# Nanobody design review: serine acetyltransferase

The nanobody covered a surface of serine acetyltransferase from Actinomycetes made up of a helix near the start of the chain, several loops and the chain's tail. This surface mixed nonpolar patches with acidic and basic side chains.

Target sequence: MSTSGPGADLSFRQLVFSDMARQRTDAKPTWLHVLARCFTLPGLVASVIVRAQQCLFRSGYVRAASILRNVGVTVVGADVSPGAQFGPSLYLAHPVGLVIGAGARIGSDVTFAGGVTIGSRHPDGRGPVEYATIGDGTILSAHAVVLGGITIGQHVLVAANSVVLSDVPDFAIVGGAPARQIGTREAPT

Starting nanobody (VHH): QVQLQESGGGLVQPGGSLRLSCAASGFTFRTLRMSWVRQAPGEGREWVSYIYAVIDYAYYADSVKGRFTIARDNVKNTLYLLMDSLKSDDTAVYYCARLVRDPDDPDPAIDFLVWGQGTQVTVSS

Folding the sequences together gives this model.
Amino acid sequence: MSTSGPGADLSFRQLVFSDMARQRTDAKPTWLHVLARCFTLPGLVASVIVRAQQCLFRSGYVRAASILRNVGVTVVGADVSPGAQFGPSLYLAHPVGLVIGAGARIGSDVTFAGGVTIGSRHPDGRGPVEYATIGDGTILSAHAVVLGGITIGQHVLVAANSVVLSDVPDFAIVGGAPARQIGTREAPT
Amino acid sequence: QVQLQESGGGLVQPGGSLRLSCAASGFTFRTLRMSWVRQAPGEGREWVSYIYAVIDYAYYADSVKGRFTIARDNVKNTLYLLMDSLKSDDTAVYYCARLVRDPDDPDPAIDFLVWGQGTQVTVSS
Repeated sequence: MSTSGPGADLSFRQLVFSDMARQRTDAKPTWLHVLARCFTLPGLVASVIVRAQQCLFRSGYVRAASILRNVGVTVVGADVSPGAQFGPSLYLAHPVGLVIGAGARIGSDVTFAGGVTIGSRHPDGRGPVEYATIGDGTILSAHAVVLGGITIGQHVLVAANSVVLSDVPDFAIVGGAPARQIGTREAPT
Repeated sequence: QVQLQESGGGLVQPGGSLRLSCAASGFTFRTLRMSWVRQAPGEGREWVSYIYAVIDYAYYADSVKGRFTIARDNVKNTLYLLMDSLKSDDTAVYYCARLVRDPDDPDPAIDFLVWGQGTQVTVSS
């Protein structure tokens, strides 16, 4: 089990507050704000569960993290493996249908729409079981599928229903199955 | 609206130091993250460092760890990059960029980057 990775040096409070701040707060978050927003923001509920799961796994409490995986599946419909690591400011815009494998390494400010899968390319054992690294600020649109030990860069937009099987450079917009670059996000002039 | 202006670039010898500044004015957007991005001639952009507004976390690219320090001054609304032990590979145009949110349209999925004009850093003997 790896304890290094995105967000490894941040506390549970710091991670949850970063996720809450990513939502609609204009002020420094408090636990009261988190509690209140959990009544209306299913993505925040999902991210709190993920952060608890991530921190327990990091601390060696693997069974407790696995219980929280089941809670996530039951309560919000998101299946995030305990070994997945997420940087701060995570936005689970639509948590239903997420499937995220244990080797996934997700940077900061990443956005997940509904039904996104980060999985192994060779689940049948014909090759290495590897998962993607996703760069900071990247948006994974609805039903995007990312397979294998690839690197998706920073500030990428993965279009809806795309299947990403190859590395993606920073600032790219990719789409299709298999995905190909179809554009570029904002850049310096 | 938001204007970002970099300063502090210039010509410096290897092993030298520079401090880049990025001042913001006309600021109506909520700042989420402040960053430095560099682009060397004929190369892609590289995220050098960034810092969040509401949590204590700073990122550094492996190429600059231990040599560069990012800092902010909230009173002056200014971002700094202290660059030490400069190498020829650090020669690039350095941009500041802010990830911001329009308070009138607060959907996190549409947060966007505001870029400065850049400042040239040249490391040569």

All structures and outcomes were computed, and none was confirmed by experiment. Residues are numbered sequentially along each chain, without an antibody numbering scheme. Each variant was made from the best design so far, called the parent.

## 1. R101Y/P108F

R101Y/P108F yielded a binder predicted to grip the target more firmly than the starting design, and it became the parent. In CDR3, R101 had hydrogen-bonded to the backbone of target R22 and Q23, close to R22's positive charge. Y101 instead rested against target R24, while F108 lost the proline's contact with target Y91. Relief of charge repulsion may have helped, but neither change was tested alone.

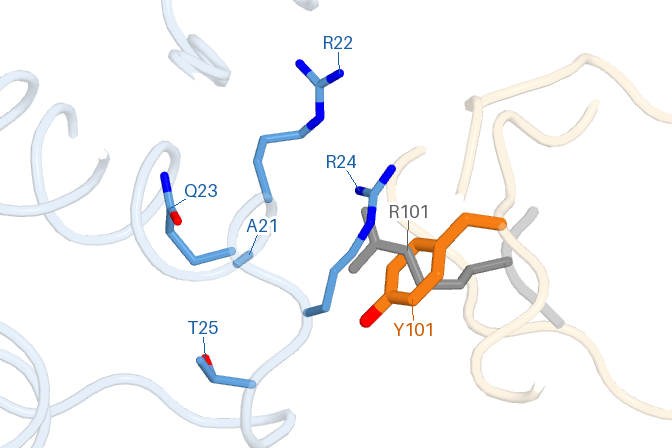
R101Y beside target R22, Q23 and R24, with the old side chain gray, the new one orange and target residues blue. These views use one predicted model apiece and draw its polar contacts as dashes; the description keeps to bonds found in a majority of the models.

## 2. A109G

A109G brought a predicted gain in complex formation and was kept. The CDR3 alanine had made a backbone hydrogen bond to target R24, whereas glycine had no lasting contact, so the contacts did not explain the gain. Glycine's greater backbone freedom may have suited the loop.

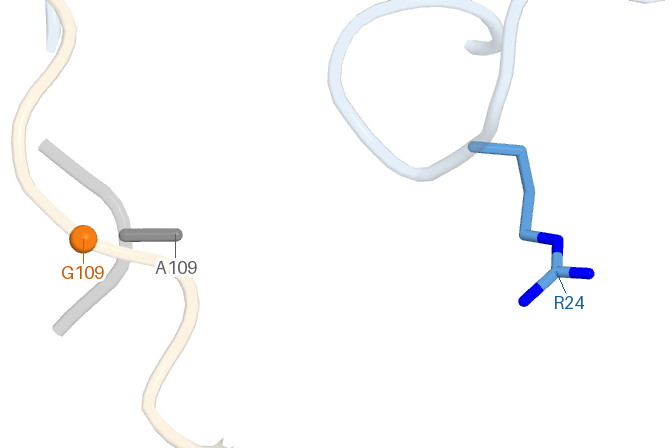
A109G beside target R24.

## 3. V54L

The V54L variant was predicted to bind far worse and was dropped. In CDR2, valine had touched target A21 and P29; leucine kept only A21. Binder I55 and D56 also lost target Q14, and binder R33 lost its salt bridge to target D136. The longer side chain probably displaced its neighbours.

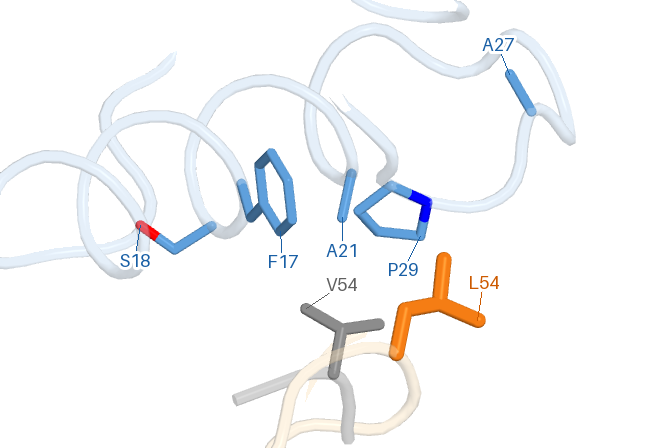
V54L among target F17, S18, A21 and P29.

## 4. Y57D/D111A/F112R/L113D

With Y57D/D111A/F112R/L113D, predicted binding weakened sharply, and the parent stayed. In the parent, CDR2's Y57 lay against target L10. In CDR3, D111 formed a salt bridge with target R22, F112 grazed target R185, and L113 met target H155 and F171. The variant could not be placed reliably. Putting charges at nonpolar contacts was a plausible cause.

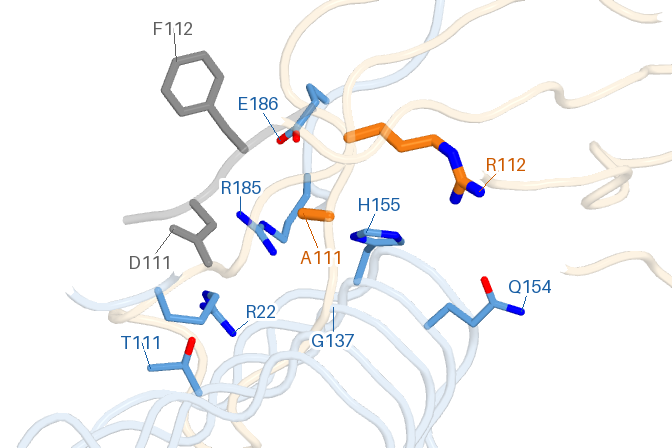
D111A/F112R laid onto the parent's pose, near target R22, H155 and R185.

## 5. R30L/R33K/Y101W/L113R

With R30L/R33K/Y101W/L113R in place, modelled binding was far weaker than the parent's, and the set was discarded. In CDR1, R30 had paired with target D26, and R33 with target D109 and D136. In CDR3, Y101 had made only glancing contacts, and L113 had covered target H155 and F171. No dependable arrangement emerged, and the loss could not be assigned to one change.

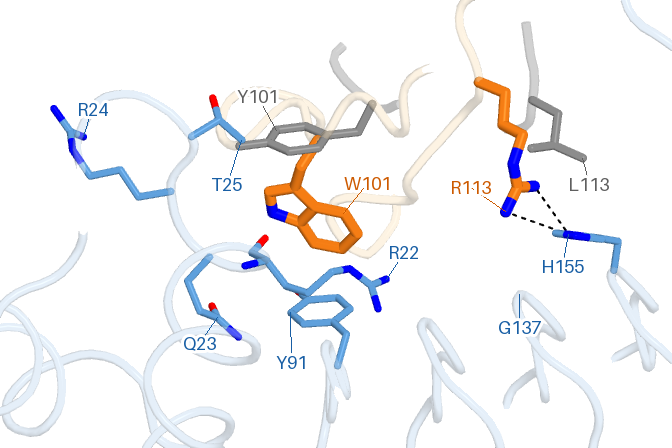
Y101W/L113R with target R22, R24, Y91 and H155.

## 6. I55L/F108M

I55L/F108M yielded a binder expected to hold the target far less firmly, so it was set aside. In CDR2, I55 had fitted against Q14, F17 and S18 of the target helix, while CDR3's F108 had no stable partner. The variant's position was uncertain. Leucine's different branching may have suited the helix poorly, although methionine could also have contributed.

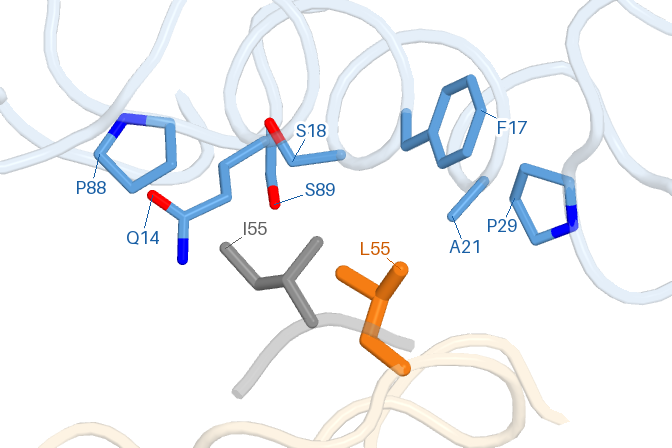
I55L beside target Q14, F17 and S18.

## 7. D104N/F108P

The computed consequence of D104N/F108P was a large loss in complex formation, and the parent stood. Neither CDR3 residue had made a steady contact, and afterwards only P108 brushed target Y91. Elsewhere, binder L113 lost target F171, while binder L32 and Y50 gained contacts. These small shifts did not explain so large a loss.

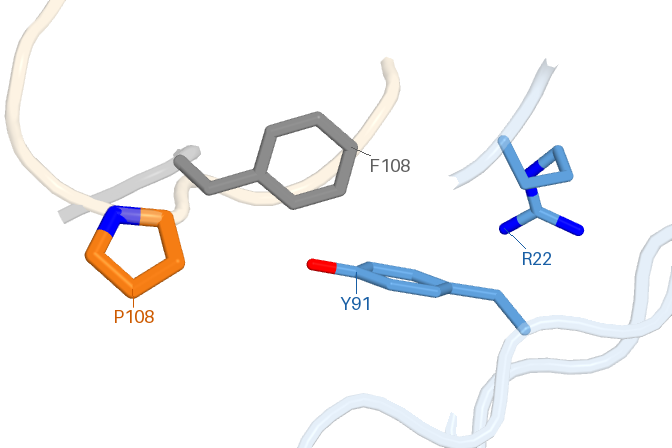
F108P near target R22 and Y91.

## 8. Y52D/F108M

The Y52D/F108M variant bound far worse in the prediction and was not kept. Unlike F108, CDR2's Y52 had been closely engaged, lying against target P88, S89 and D109 and hydrogen-bonding to target S108 and D109. The variant had no well-defined placement. Exchanging the ring for a negative charge beside target D109 was probably unfavorable.

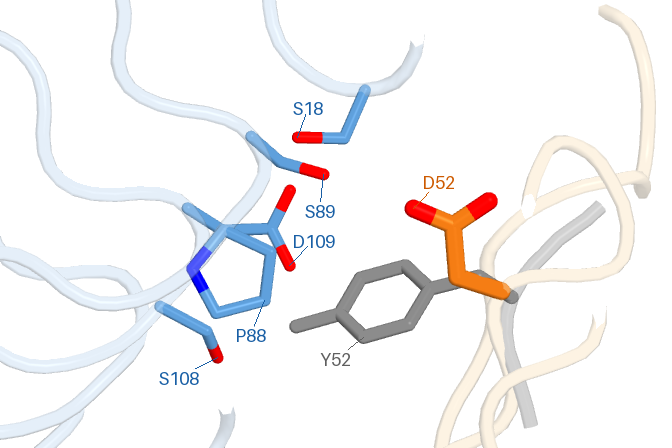
Y52D among target P88, S89, S108 and D109.

## 9. F108P/D111P/F112E/L113I

With F108P/D111P/F112E/L113I, computed binding fell steeply, and the parent's CDR3 was retained. P108 reached target R24, but P111 gave up the salt bridge to target R22 and the backbone hydrogen bond to target R185. E112 lost a faint contact with R185, and I113 kept target H155 but not F171. Proline, which lacks a backbone NH, may also have distorted the loop's base.

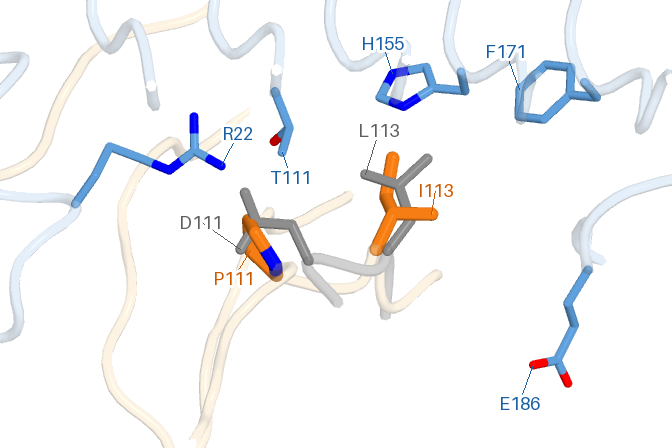
D111P/L113I with target R22, H155 and F171.

## 10. Y52N/Y57N

With Y52N/Y57N in place, predicted binding was much weaker than the parent's, and both changes were dropped. The CDR2 tyrosines had covered the target patch around P88 and D109 and, separately, target L10. The variant found no convincing position. Asparagine can hydrogen-bond, but probably could not replace the reach and surface of the rings.

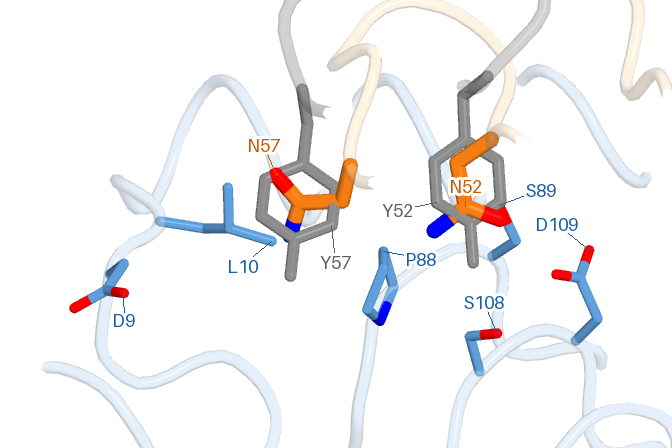
Y52N/Y57N near target L10, P88, S108 and D109.

## 11. Y52F/L113R

Y52F/L113R gave a binder predicted to grip far less firmly, leaving the parent unchanged. F52 lacked the hydroxyl for hydrogen bonding to target S108 and D109, and R113 put a charge where leucine had met target H155 and F171. The complex could not be modelled with confidence, and either change could have been responsible.

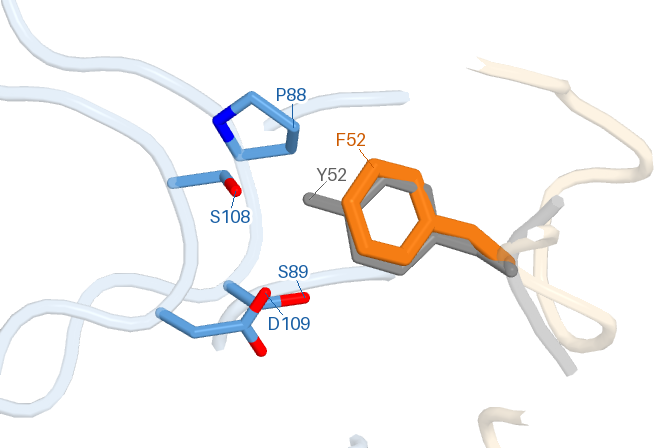
Y52F beside target P88, S89, S108 and D109.

## 12. R30M/Y101W

R30M/Y101W produced a computed gain in complex formation and became the parent. In CDR1, M30 lay against target D26, giving up arginine's salt bridge there and its hydrogen bond to target T25. In CDR3, W101 leaned on target R24, which tyrosine had only skimmed. The broader ring may have helped. Since Y101W was tolerated here, it was unlikely to be the sole cause of the loss in variant 5.

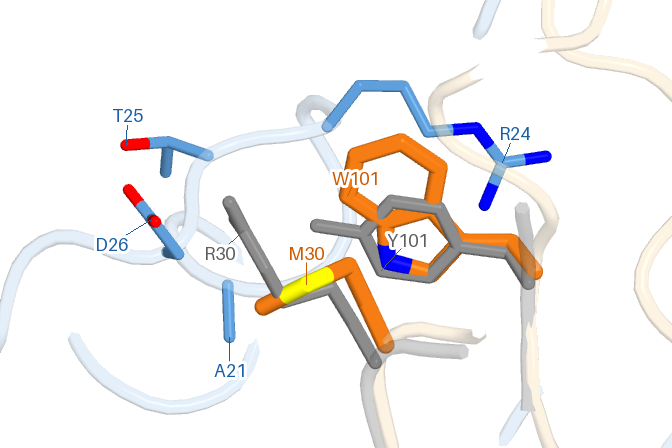
R30M/Y101W with target A21, R24, T25 and D26.

## 13. M30Y/W101L/F108P/D111A

The M30Y/W101L/F108P/D111A variant was predicted to bind better and was carried forward. Y30 met target A21 instead of D26, L101 spanned target R22 and R24, and P108 kept the contact F108 had by then made with R24. A111 gave up salt bridges to both arginines, while binder L32 gained target A21 and binder D107 hydrogen-bonded to target Y91.

Better packing may have outweighed the lost charge pairs. F108P and D111A had both appeared in losing variants, so their effects could not be judged apart from the accompanying changes.

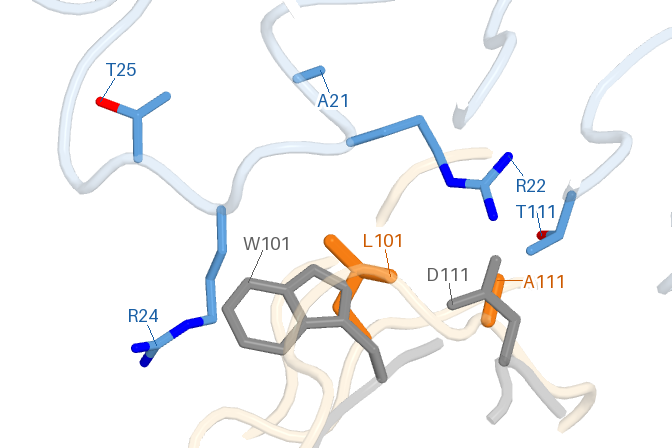
W101L/D111A near target A21, R22, R24 and T111.

## 14. L101W/G109Y

With L101W/G109Y, modelled binding weakened greatly, and the pair was rejected. W101 still touched target R22 and R24, but Y109 lost glycine's backbone hydrogen bond to R22. It settled against target Y91, which binder D107 no longer reached. Because tryptophan had been tolerated at position 101, crowding of CDR3 by Y109 seemed the likelier cause.

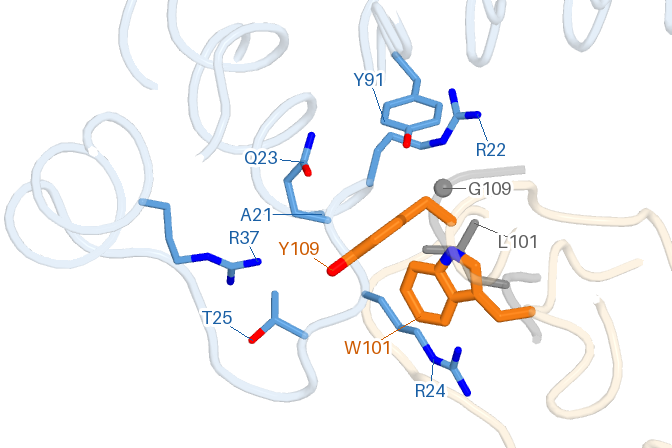
L101W/G109Y with target R22, R24 and Y91.

## 15. L32A

With L32A in place, expected binding was far weaker than the parent's, so leucine stayed. This CDR1 side chain had nestled against A21 and R22 of the target helix. Shortening it left the binder without a reliable placement, suggesting that its nonpolar bulk supported the interface or the loop's shape.

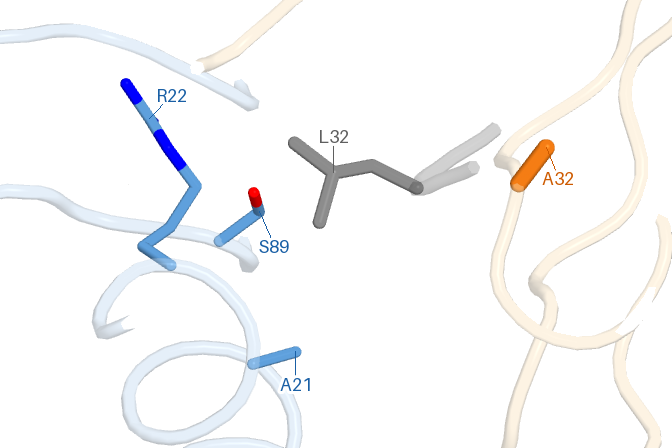
L32A laid onto the parent's pose, beside target A21, R22 and S89.

## 16. R33S

R33S caused a large predicted loss in complex formation and was not adopted. The CDR1 arginine had formed salt bridges with target D109 and D136, whereas serine scarcely reached D109. This single change pointed to a need for a long, positively charged side chain at the acidic patch.

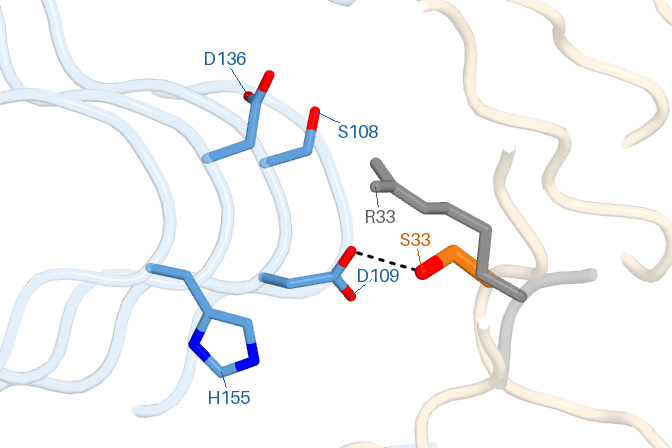
R33S near target S108, D109, D136 and H155.

## The final design and what the target favored

Variant 13 was the best design, predicted to bind far better than the start. Its net changes were R30Y/R101L/A109G/D111A, with position 108 back at proline.

Final nanobody: QVQLQESGGGLVQPGGSLRLSCAASGFTFYTLRMSWVRQAPGEGREWVSYIYAVIDYAYYADSVKGRFTIARDNVKNTLYLLMDSLKSDDTAVYYCARLVLDPDDPDPGIAFLVWGQGTQVTVSS

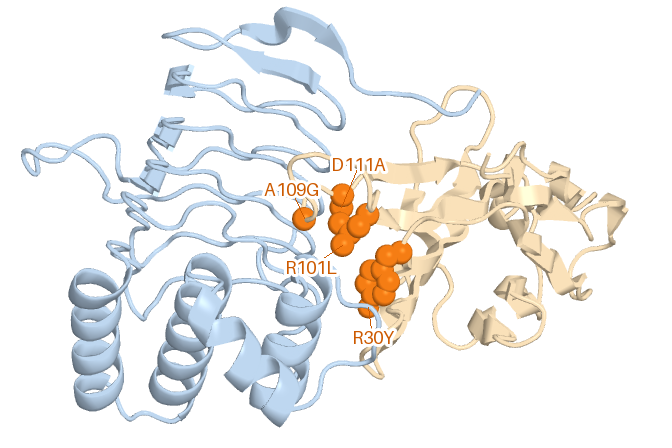
The final complex, with the target pale blue, the binder pale orange and side chains that differ from the start as orange spheres.

The predictions favored keeping the binder's inherited core. Single changes supported R33 against target D109 and D136, L32 against target A21 and R22, and a compact V54 against target A21 and P29. Combined changes gave less direct support to I55 on the target helix, Y52 beside target P88 and D109, Y57 on target L10, and L113 on target H155 and F171. Framework R45, W47 and W115 also touched the target but were never varied.

Room for improvement lay around target residues 21 to 26. There the predictions favored uncharged side chains with ample packing surface at binder positions 30 and 101, along with glycine at 109; the salt bridges from binder position 111 were dispensable in the final combination. They argued against shortening binder L32 or R33 and against enlarging V54. With less certainty, they also disfavored bulk at binder position 109, charge at 113, and small polar replacements for Y52 and Y57.